The target is the hydrogenase maturation factor HypA, from Calditrichota.

Target sequence: MHEMSIAMNIVDIAVQTAQKNGAHKINSITVEIGALSGVVPEALEFCFEAATKETMAEGCRLEIVYLKAQAECSACGFKFETDQFLNLCPQCGEQVFAAGGQQLQVKAINVD

Starting binder, a 64-residue minibinder: REIELRVRFYFFEPSPDDSVIIAVEEDEDGNKVEPLVVVYGDNIDDEEEAERIVEEALRELGLL

Predicted starting complex, target first:
């Protein structure tokens, strides 16, 4: 998985955005992570500390919004949240594939 | 002060040894506006092959 590369690019995007807006320090970066994205939040947090060094984002908080995928059973209509692509419906036991949950998105930064 | 962003990362694996990550700016409706950053996988050493992989990924996203 590519968490270090992702972290470096998030920081680059955040720094470029801050610079375009006349800011010189980033206090936090908000990232949305879908449960089916393949990105492990704890691994991203670990890589993020290294990625921010010697940038205006050094010492900033990484705020992660974790989003589960949605599943709807076509047999019985039961809706549920999941962090797995393939599921058994909790109500009727039929096979259900989750939808969504694959996003990885930079949502906001907080700057001085 | 808070600055909103709408940058979504897309992942492509054209082969087991190659992967491409494209960061794309999107509008409020979720339409893809512009690629911002392209991140290559571990084994792309050939510039021409890397360009073909990126082009294919961008075409799949509708940005080409």
């Amino acid at each position: 998985m590519h968490e270090m590369s992702i972290a470096m690019n998030i920081v680059d995007i955040a720094v470029q955005t801050a610079q375009k807006n006349g800011a010189h320090k980033i206090n936090s970066i908000t990232v949305e992570i879908g449960a089916l994205s393949g990105v492990v939040p704890e691994a991203l947090e670990f890589c993020f500390e290294a990625a921010t060094k010697e940038t205006m984002a050094e010492g900033c908080r990484l705020e992660i919004v974790y989003l589960k995928a949605q599943a709807e059973c076509s047999a019985c209509g039961f809706k549920f949240e999941t962090d797995q692509f393939l599921n058994l419906c909790p109500q009727c036991g039929e096979q259900v594939f989750a939808a969504g949950g694959q996003q990885l998105q930079v949502k906001a930064i907080n700057v001085d | 002060r808070e600055i909103e962003l709408r940058v979504r990362f897309y992942f492509f694996e054209p082969s087991p040894d190659d992967s491409v990550i494209i960061a794309v700016e999107e509008d409020e409706d979720g339409n893809k506006v512009e690629p911002l950053v392209v991140v290559y996988g571990d084994n792309i050493d050939d510039e021409e092959e890397a360009e073909r992989i990126v082009e294919e990924a961008l075409r799949e996203l509708g940005l080409l």

Every structure and binding change described here is a computational prediction, not an experimental observation.

## Trial 1: V7F + S19G + V39I + D42S

In the starting binder, V7 rests on target I13, S19 hydrogen-bonds to target H2, V39 touches target N9, and D42 has no steady partner. The mutant is predicted to match the start, which stays the working design. F7 adds side-chain contact with target V106 and I39 shifts to target S5, but G19 loses the hydrogen bond. Gains and losses may cancel.

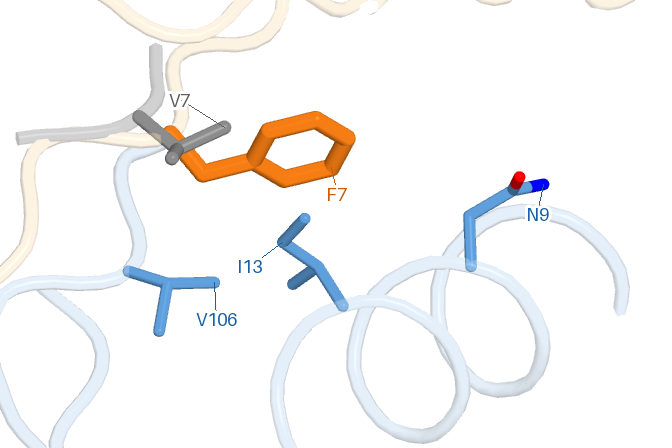
V7F near target N9, I13 and V106, with the old side chain gray, the new one orange and target residues blue. These views use one predicted model apiece and draw its polar contacts as dashes; only those that persist from model to model count as bonds in the text.

## Trial 2: I3L + V7W + S19D

Binder I3 lies against target N21, I109 and V111, while V7 meets target I13 and S19 meets target H2. The modelled variant engages HypA about as strongly as the working design and is not kept. L3 and D19 retain their partners, and W7 also reaches target V106. Position 7 appears to have room for a large ring.

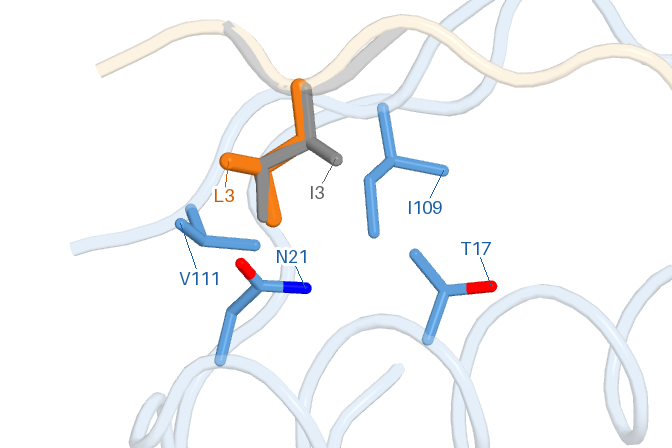
I3L beside target T17, N21, I109 and V111.

## Trial 3: R1K + I3P + F9M

Binder R1, I3 and F9 form backbone hydrogen bonds with target V111, I109 and L104, respectively. F9 also nestles among the target's helical residues I6, N9, I10 and I13. With these mutations, the predicted hold loosens sharply, and no reliable pose emerges. Proline lacks the backbone NH used in strand pairing, and methionine gives up a rigid ring, so either could be responsible.

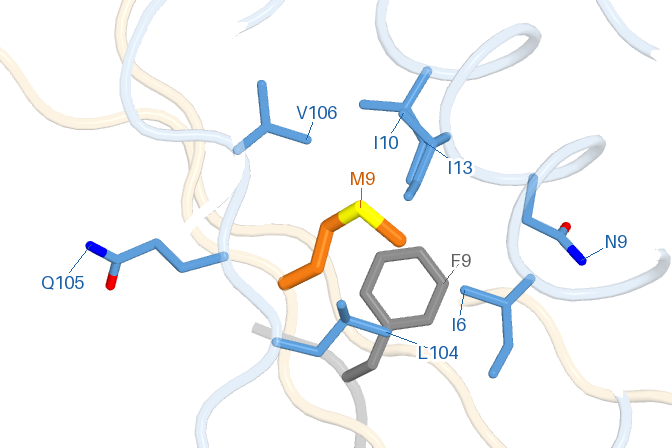
F9M among target I6, N9, I10, I13 and L104.

## Trial 4: E2Q + L5A + V7Q + F11V

Binder E2 touches target A108, L5 sits against target T17 and V106, V7 meets target I13, and F11 covers target I6 and L104. Compared with the working design, the mutant shows a large loss of predicted affinity. Its placement is uncertain, but shrinking two hydrophobic side chains and making another polar plausibly removes too much nonpolar packing.

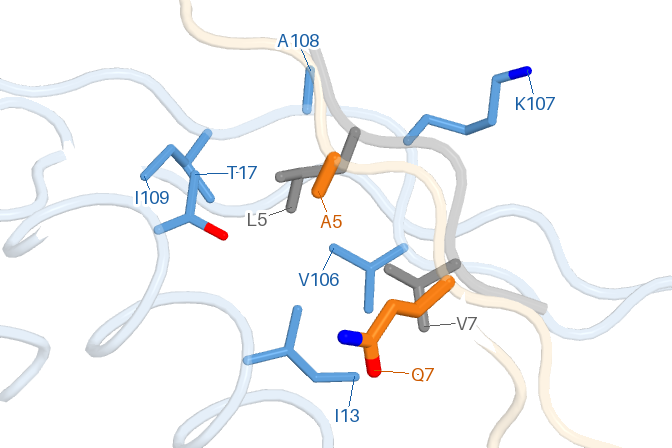
L5A and V7Q near target I13, T17 and V106.

## Trial 5: E2R + I3T + L5V

Binder E2, I3 and L5 run along the target strand, contacting A108, I109 and V106, respectively. Once these mutations are in, affinity is expected to be much lower. There is no dependable pose to inspect. Threonine and valine offer less hydrophobic surface than the residues they replace, though the charge reversal at position 2 could also matter.

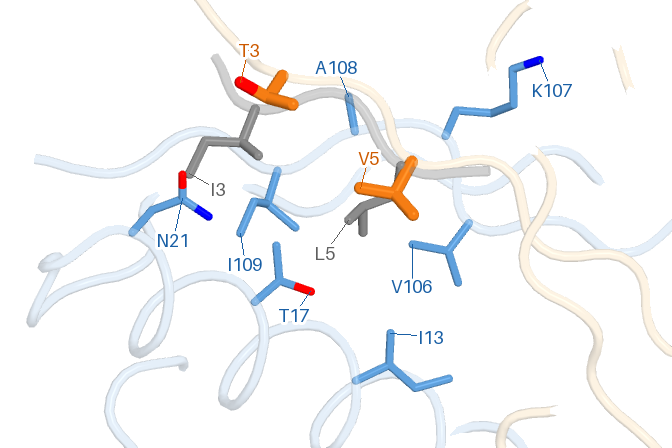
L5V and I3T, laid onto the earlier design's pose, near target T17, V106 and I109.

## Trial 6: R1Y + E4I + F9T

Binder R1 hydrogen-bonds to the backbone of target N21 and leans on target V111. E4 only grazes target K107 and A108, while F9 sits between the target's helix and strand. This binder is predicted to underperform the working design badly, and it finds no convincing position. Threonine probably leaves the ring's space unfilled, although losing the arginine may contribute.

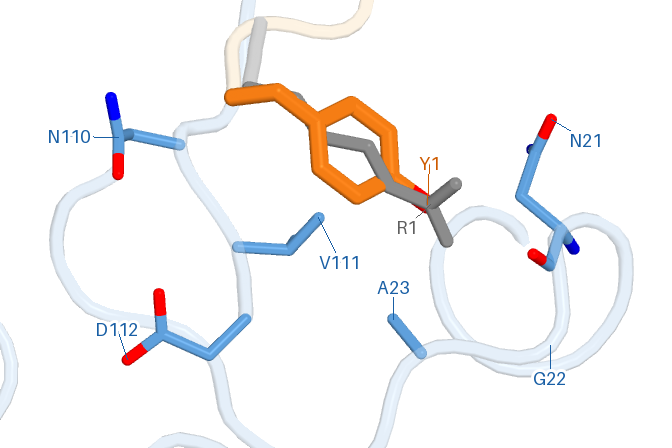
R1Y near target N21, V111 and D112.

## Trial 7: R1Q + F9K + A23S

Binder R1 bonds to target N21 and V111, F9 lies against target I6, I10, I13 and L104, and A23 brushes target I13. The variant is predicted to engage HypA far less strongly, again without a trustworthy pose. A charged lysine seems ill suited to such greasy neighbors. Still, every F9 replacement so far has come with an R1 replacement, so their effects cannot be separated.

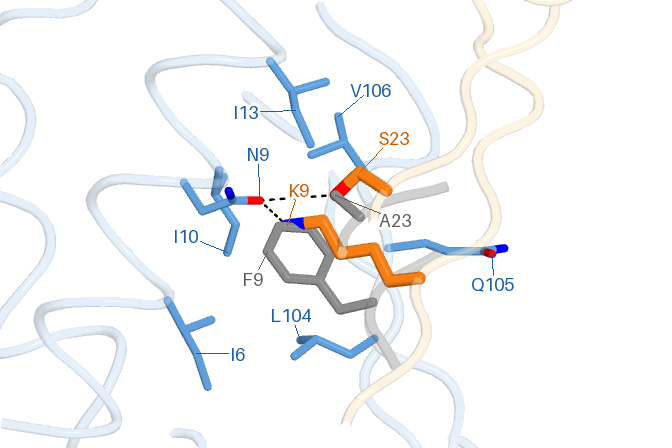
F9K and A23S near target I6, N9, I10, I13 and L104.

## Trial 8: E4L + V7F + I21T

Binder E4 skims the target strand, V7 touches target I13, and I21 rests against target H2 and I6. With these mutations, the computed hold loosens. L4 stays peripheral and F7 reaches target V106, but T21 has no steady contact. Since V7F was tolerated in trial 1, losing isoleucine's packing against the target helix is the likelier cause.

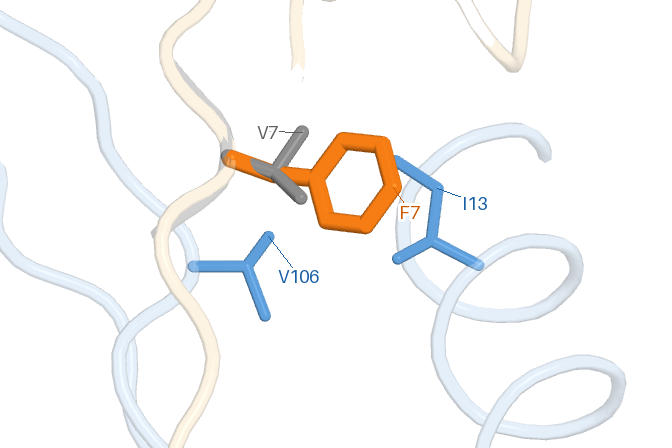
V7F beside target I13 and V106.

## Trial 9: S19E

Binder S19 sits in a loop and hydrogen-bonds to target H2. Compared with the working design, the mutant shows essentially no change in predicted affinity and is set aside. E19 makes a hydrogen bond to the same histidine. Serine, aspartate and glutamate can all do this, and even glycine appeared in a neutral variant, so this contact probably contributes little.

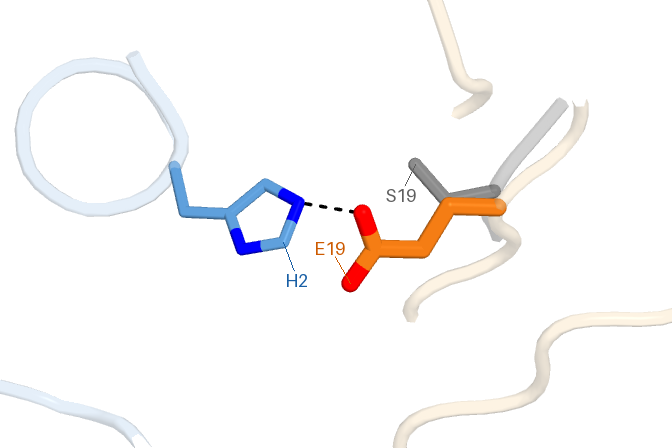
S19E next to target H2.

## Trial 10: V39I

Binder V39, on the fourth strand, touches target N9. Once isoleucine takes its place, predicted affinity is higher, and this becomes the working design. I39 spreads across target S5, I6 and N9. Elsewhere, binder F11 gains contact with the target's own V39, while binder F9 lets go of target N9. The extra carbon likely fills space against the helix while preserving the branched shape that suits a strand.

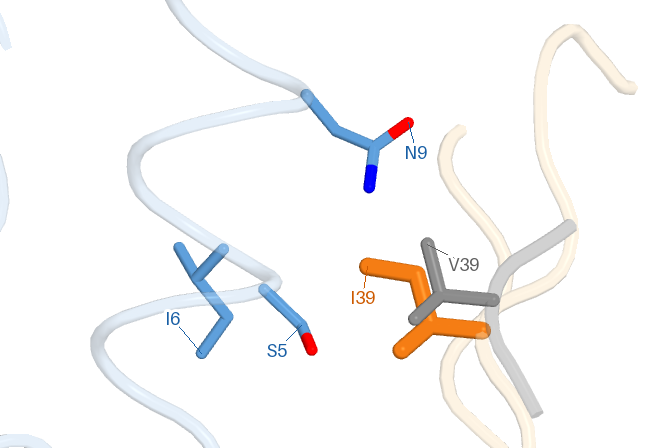
V39I against target S5, I6 and N9.

## Trial 11: V7T

Binder V7 packs against target I13 and pairs its backbone with target V106. The binder with V7T is predicted to fall far short of the working design. T7 keeps both interactions, although binder R8 loses target Q103 and binder V37 loses target I13. Threonine has nearly valine's shape, so the likely cost is a hydroxyl in a hydrophobic patch. That fits the earlier tolerance of phenylalanine and tryptophan here.

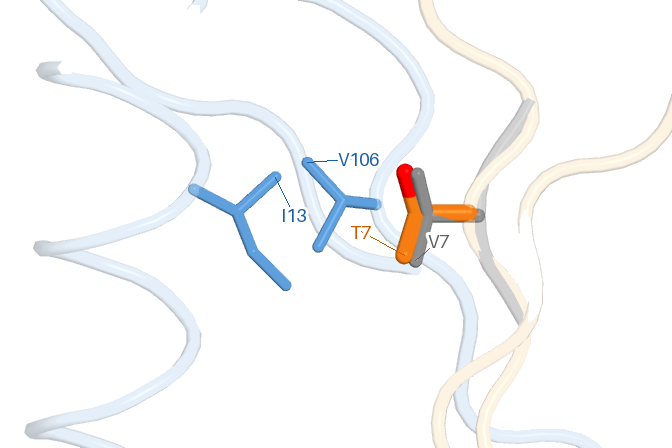
V7T beside target I13 and V106.

## Trial 12: F9Y + S19E + V37G

Binder F9 now contacts target I10, I13 and L104, S19 bonds to target H2, and V37 lies on target N9 and I13. The modelled variant engages HypA more strongly and becomes the working design.

Y9 stays against target I10 and L104 and adds hydrogen bonds to target N9 and the backbone of target I10. G37 has little contact, binder L36 picks up target I13, and E19 has no steady partner in this model. Since S19E alone was neutral, the gain probably comes from the other two mutations, with glycine perhaps making room for tyrosine's hydroxyl.

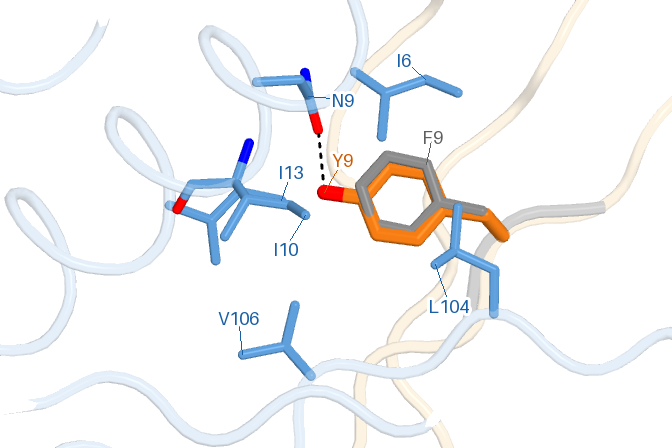
F9Y among target N9, I10, I13 and L104.

## Trial 13: D18E + Y40L + G41S + E60K

Binder G41 just brushes target H2, while D18, Y40 and E60 make no lasting contact with HypA. With these mutations, the predicted hold tightens, and all four are carried forward. None of the new side chains touches the target steadily, and binder I39 loses contact with target N9. The contacts do not explain the gain, which may arise within the binder's own fold.

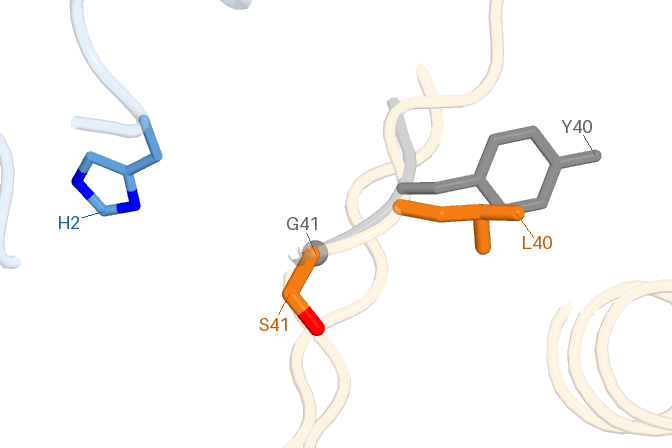
G41S and Y40L, with target H2.

## Trial 14: E2W + L5Y + Y9K + F11L

Binder E2 meets target A108, L5 meets target T17 and V106, Y9 bonds to the target helix, and F11 contacts target I6, V39 and L104. Compared with the working design, the mutant shows a steep loss of predicted affinity and has no credible pose. Removing the rings at 9 and 11 may strip away important packing, while tyrosine may crowd position 5.

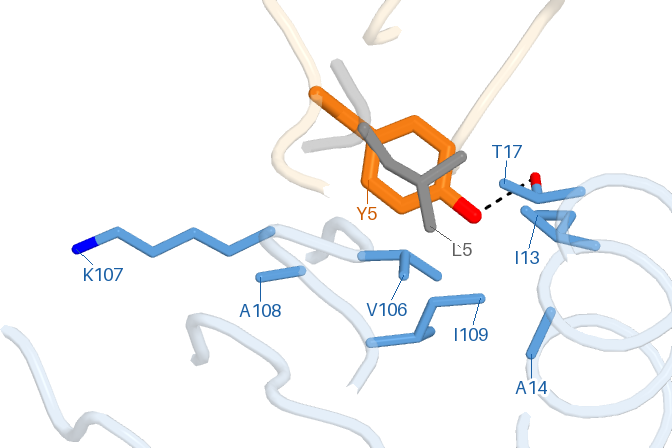
L5Y near target I13, T17, V106 and I109.

## Trial 15: L5A + R6K + R8V

Binder L5 packs against target T17 and V106, R6 grazes target V106, and R8 lies on target Q105. Once these mutations are in, expected affinity is lower. A5 keeps the backbone bond to target K107 but loses the side-chain packing, and binder Y9 loses its bond to target I10. K6 stays marginal and V8 still touches target Q105, making the missing leucine the leading suspect.

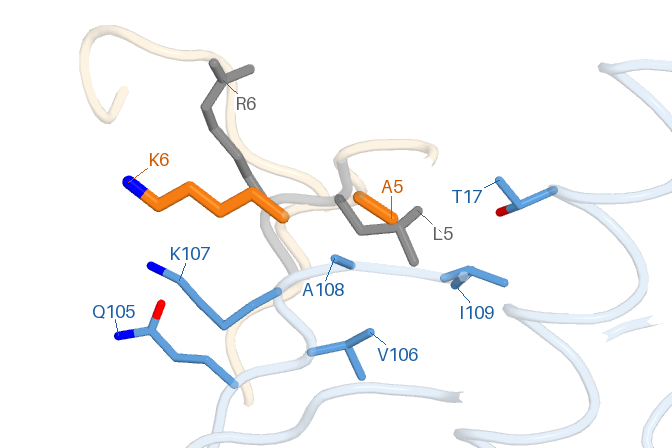
L5A and R6K near target T17, Q105, V106 and K107.

## Trial 16: Y9F + E19S + G37V

Binder Y9 hydrogen-bonds to target N9 and I10, E19 now bonds to target H2, and G37 hardly reaches target N9. These mutations reverse trial 12, and the resulting binder is predicted to underperform the working design. F9 and V37 return to target I13, but the tyrosine's bonds to the helix vanish. Binder L36 also loses target I13, and I39 loses target I6. This supports the value of Y9 and G37 together without isolating either.

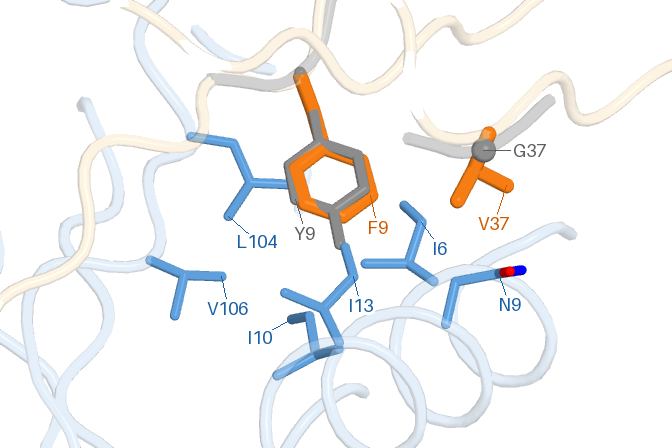
Y9F and G37V near target N9, I10, I13 and L104.

## Trial 17: E4L + L5F + R8Y + G37L

Binder E4 and G37 make only glancing contacts, L5 lies on target T17 and V106, and R8 rests on target Q105. The variant is predicted to engage HypA far less strongly. Yet F5 spreads to target I13 and I109, Y8 hydrogen-bonds to target Q105, and L37 meets target N9. Meanwhile, binder V7, L36 and I39 lose target V106, I13 and I6, respectively. The added bulk may displace neighbors that were already well seated.

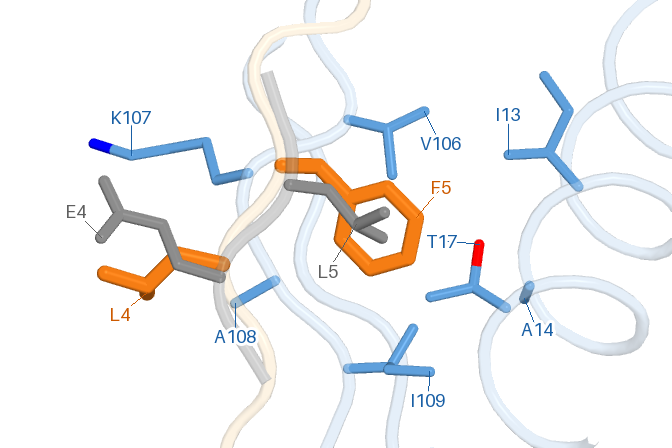
L5F and E4L near target I13, T17, V106 and I109.

## Trial 18: V7F + Y9H + I39V

Binder V7 contacts target I13 and V106, Y9 bridges target N9, I10 and L104, and I39 covers target S5 and I6. With these mutations, the computed hold loosens greatly. F7 keeps its partners. H9 still bonds to target N9 but no longer reaches target I10, and V39 retains only target S5. Shorter side chains at 9 and 39 probably leave the helix poorly covered.

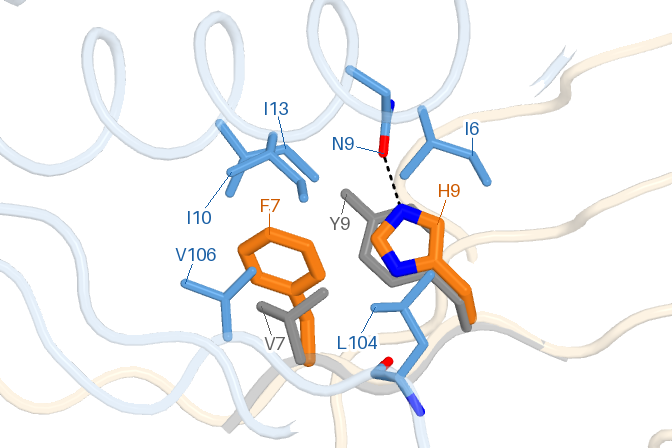
Y9H and V7F near target N9, I10, I13, L104 and V106.

## What HypA wants from a binder

The best design is the one from trial 13, carrying F9Y + D18E + S19E + V37G + V39I + Y40L + G41S + E60K. It is predicted to bind far better than the start, with a confidently modelled interface.

Final sequence: REIELRVRYYFFEPSPDEEVIIAVEEDEDGNKVEPLGVILSDNIDDEEEAERIVEEALRKLGLL

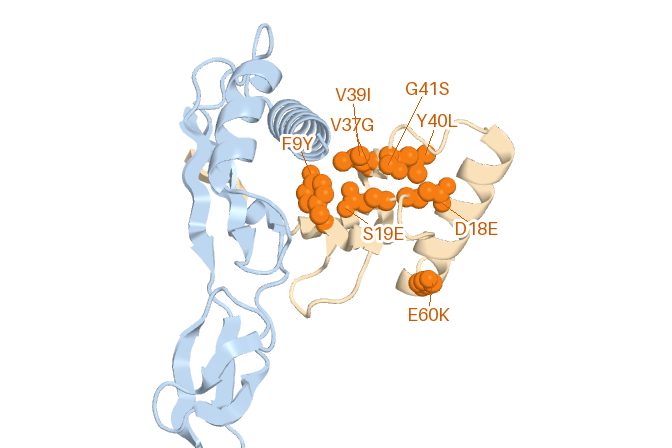
The final complex, with the target pale blue, the binder pale orange and the side chains that differ from the start as orange spheres.

The predictions favor a binder that pairs with the target strand from L104 to V111, through the backbone of binder positions 1, 3, 5, 7 and 9, while covering the neighboring helix with hydrophobic side chains. On the binder, that means isoleucine or leucine at 3, leucine at 5 and a nonpolar residue at 7, where valine suffices. Position 9 does best with tyrosine, which combines packing with hydrogen bonds, accompanied by glycine at 37. Isoleucine at 39 is the clearest single gain. R1, F11 and I21 seem worth keeping, though none was changed alone, and position 19 is forgiving.

The predictions disfavor a polar residue at 7. With less certainty, because the mutations came in groups, they also disfavor proline in the pairing strand, smaller or charged residues at 9, smaller or aromatic residues at 5, and bulk at 37. Extra contacts appear to help only when the existing packing can accommodate them.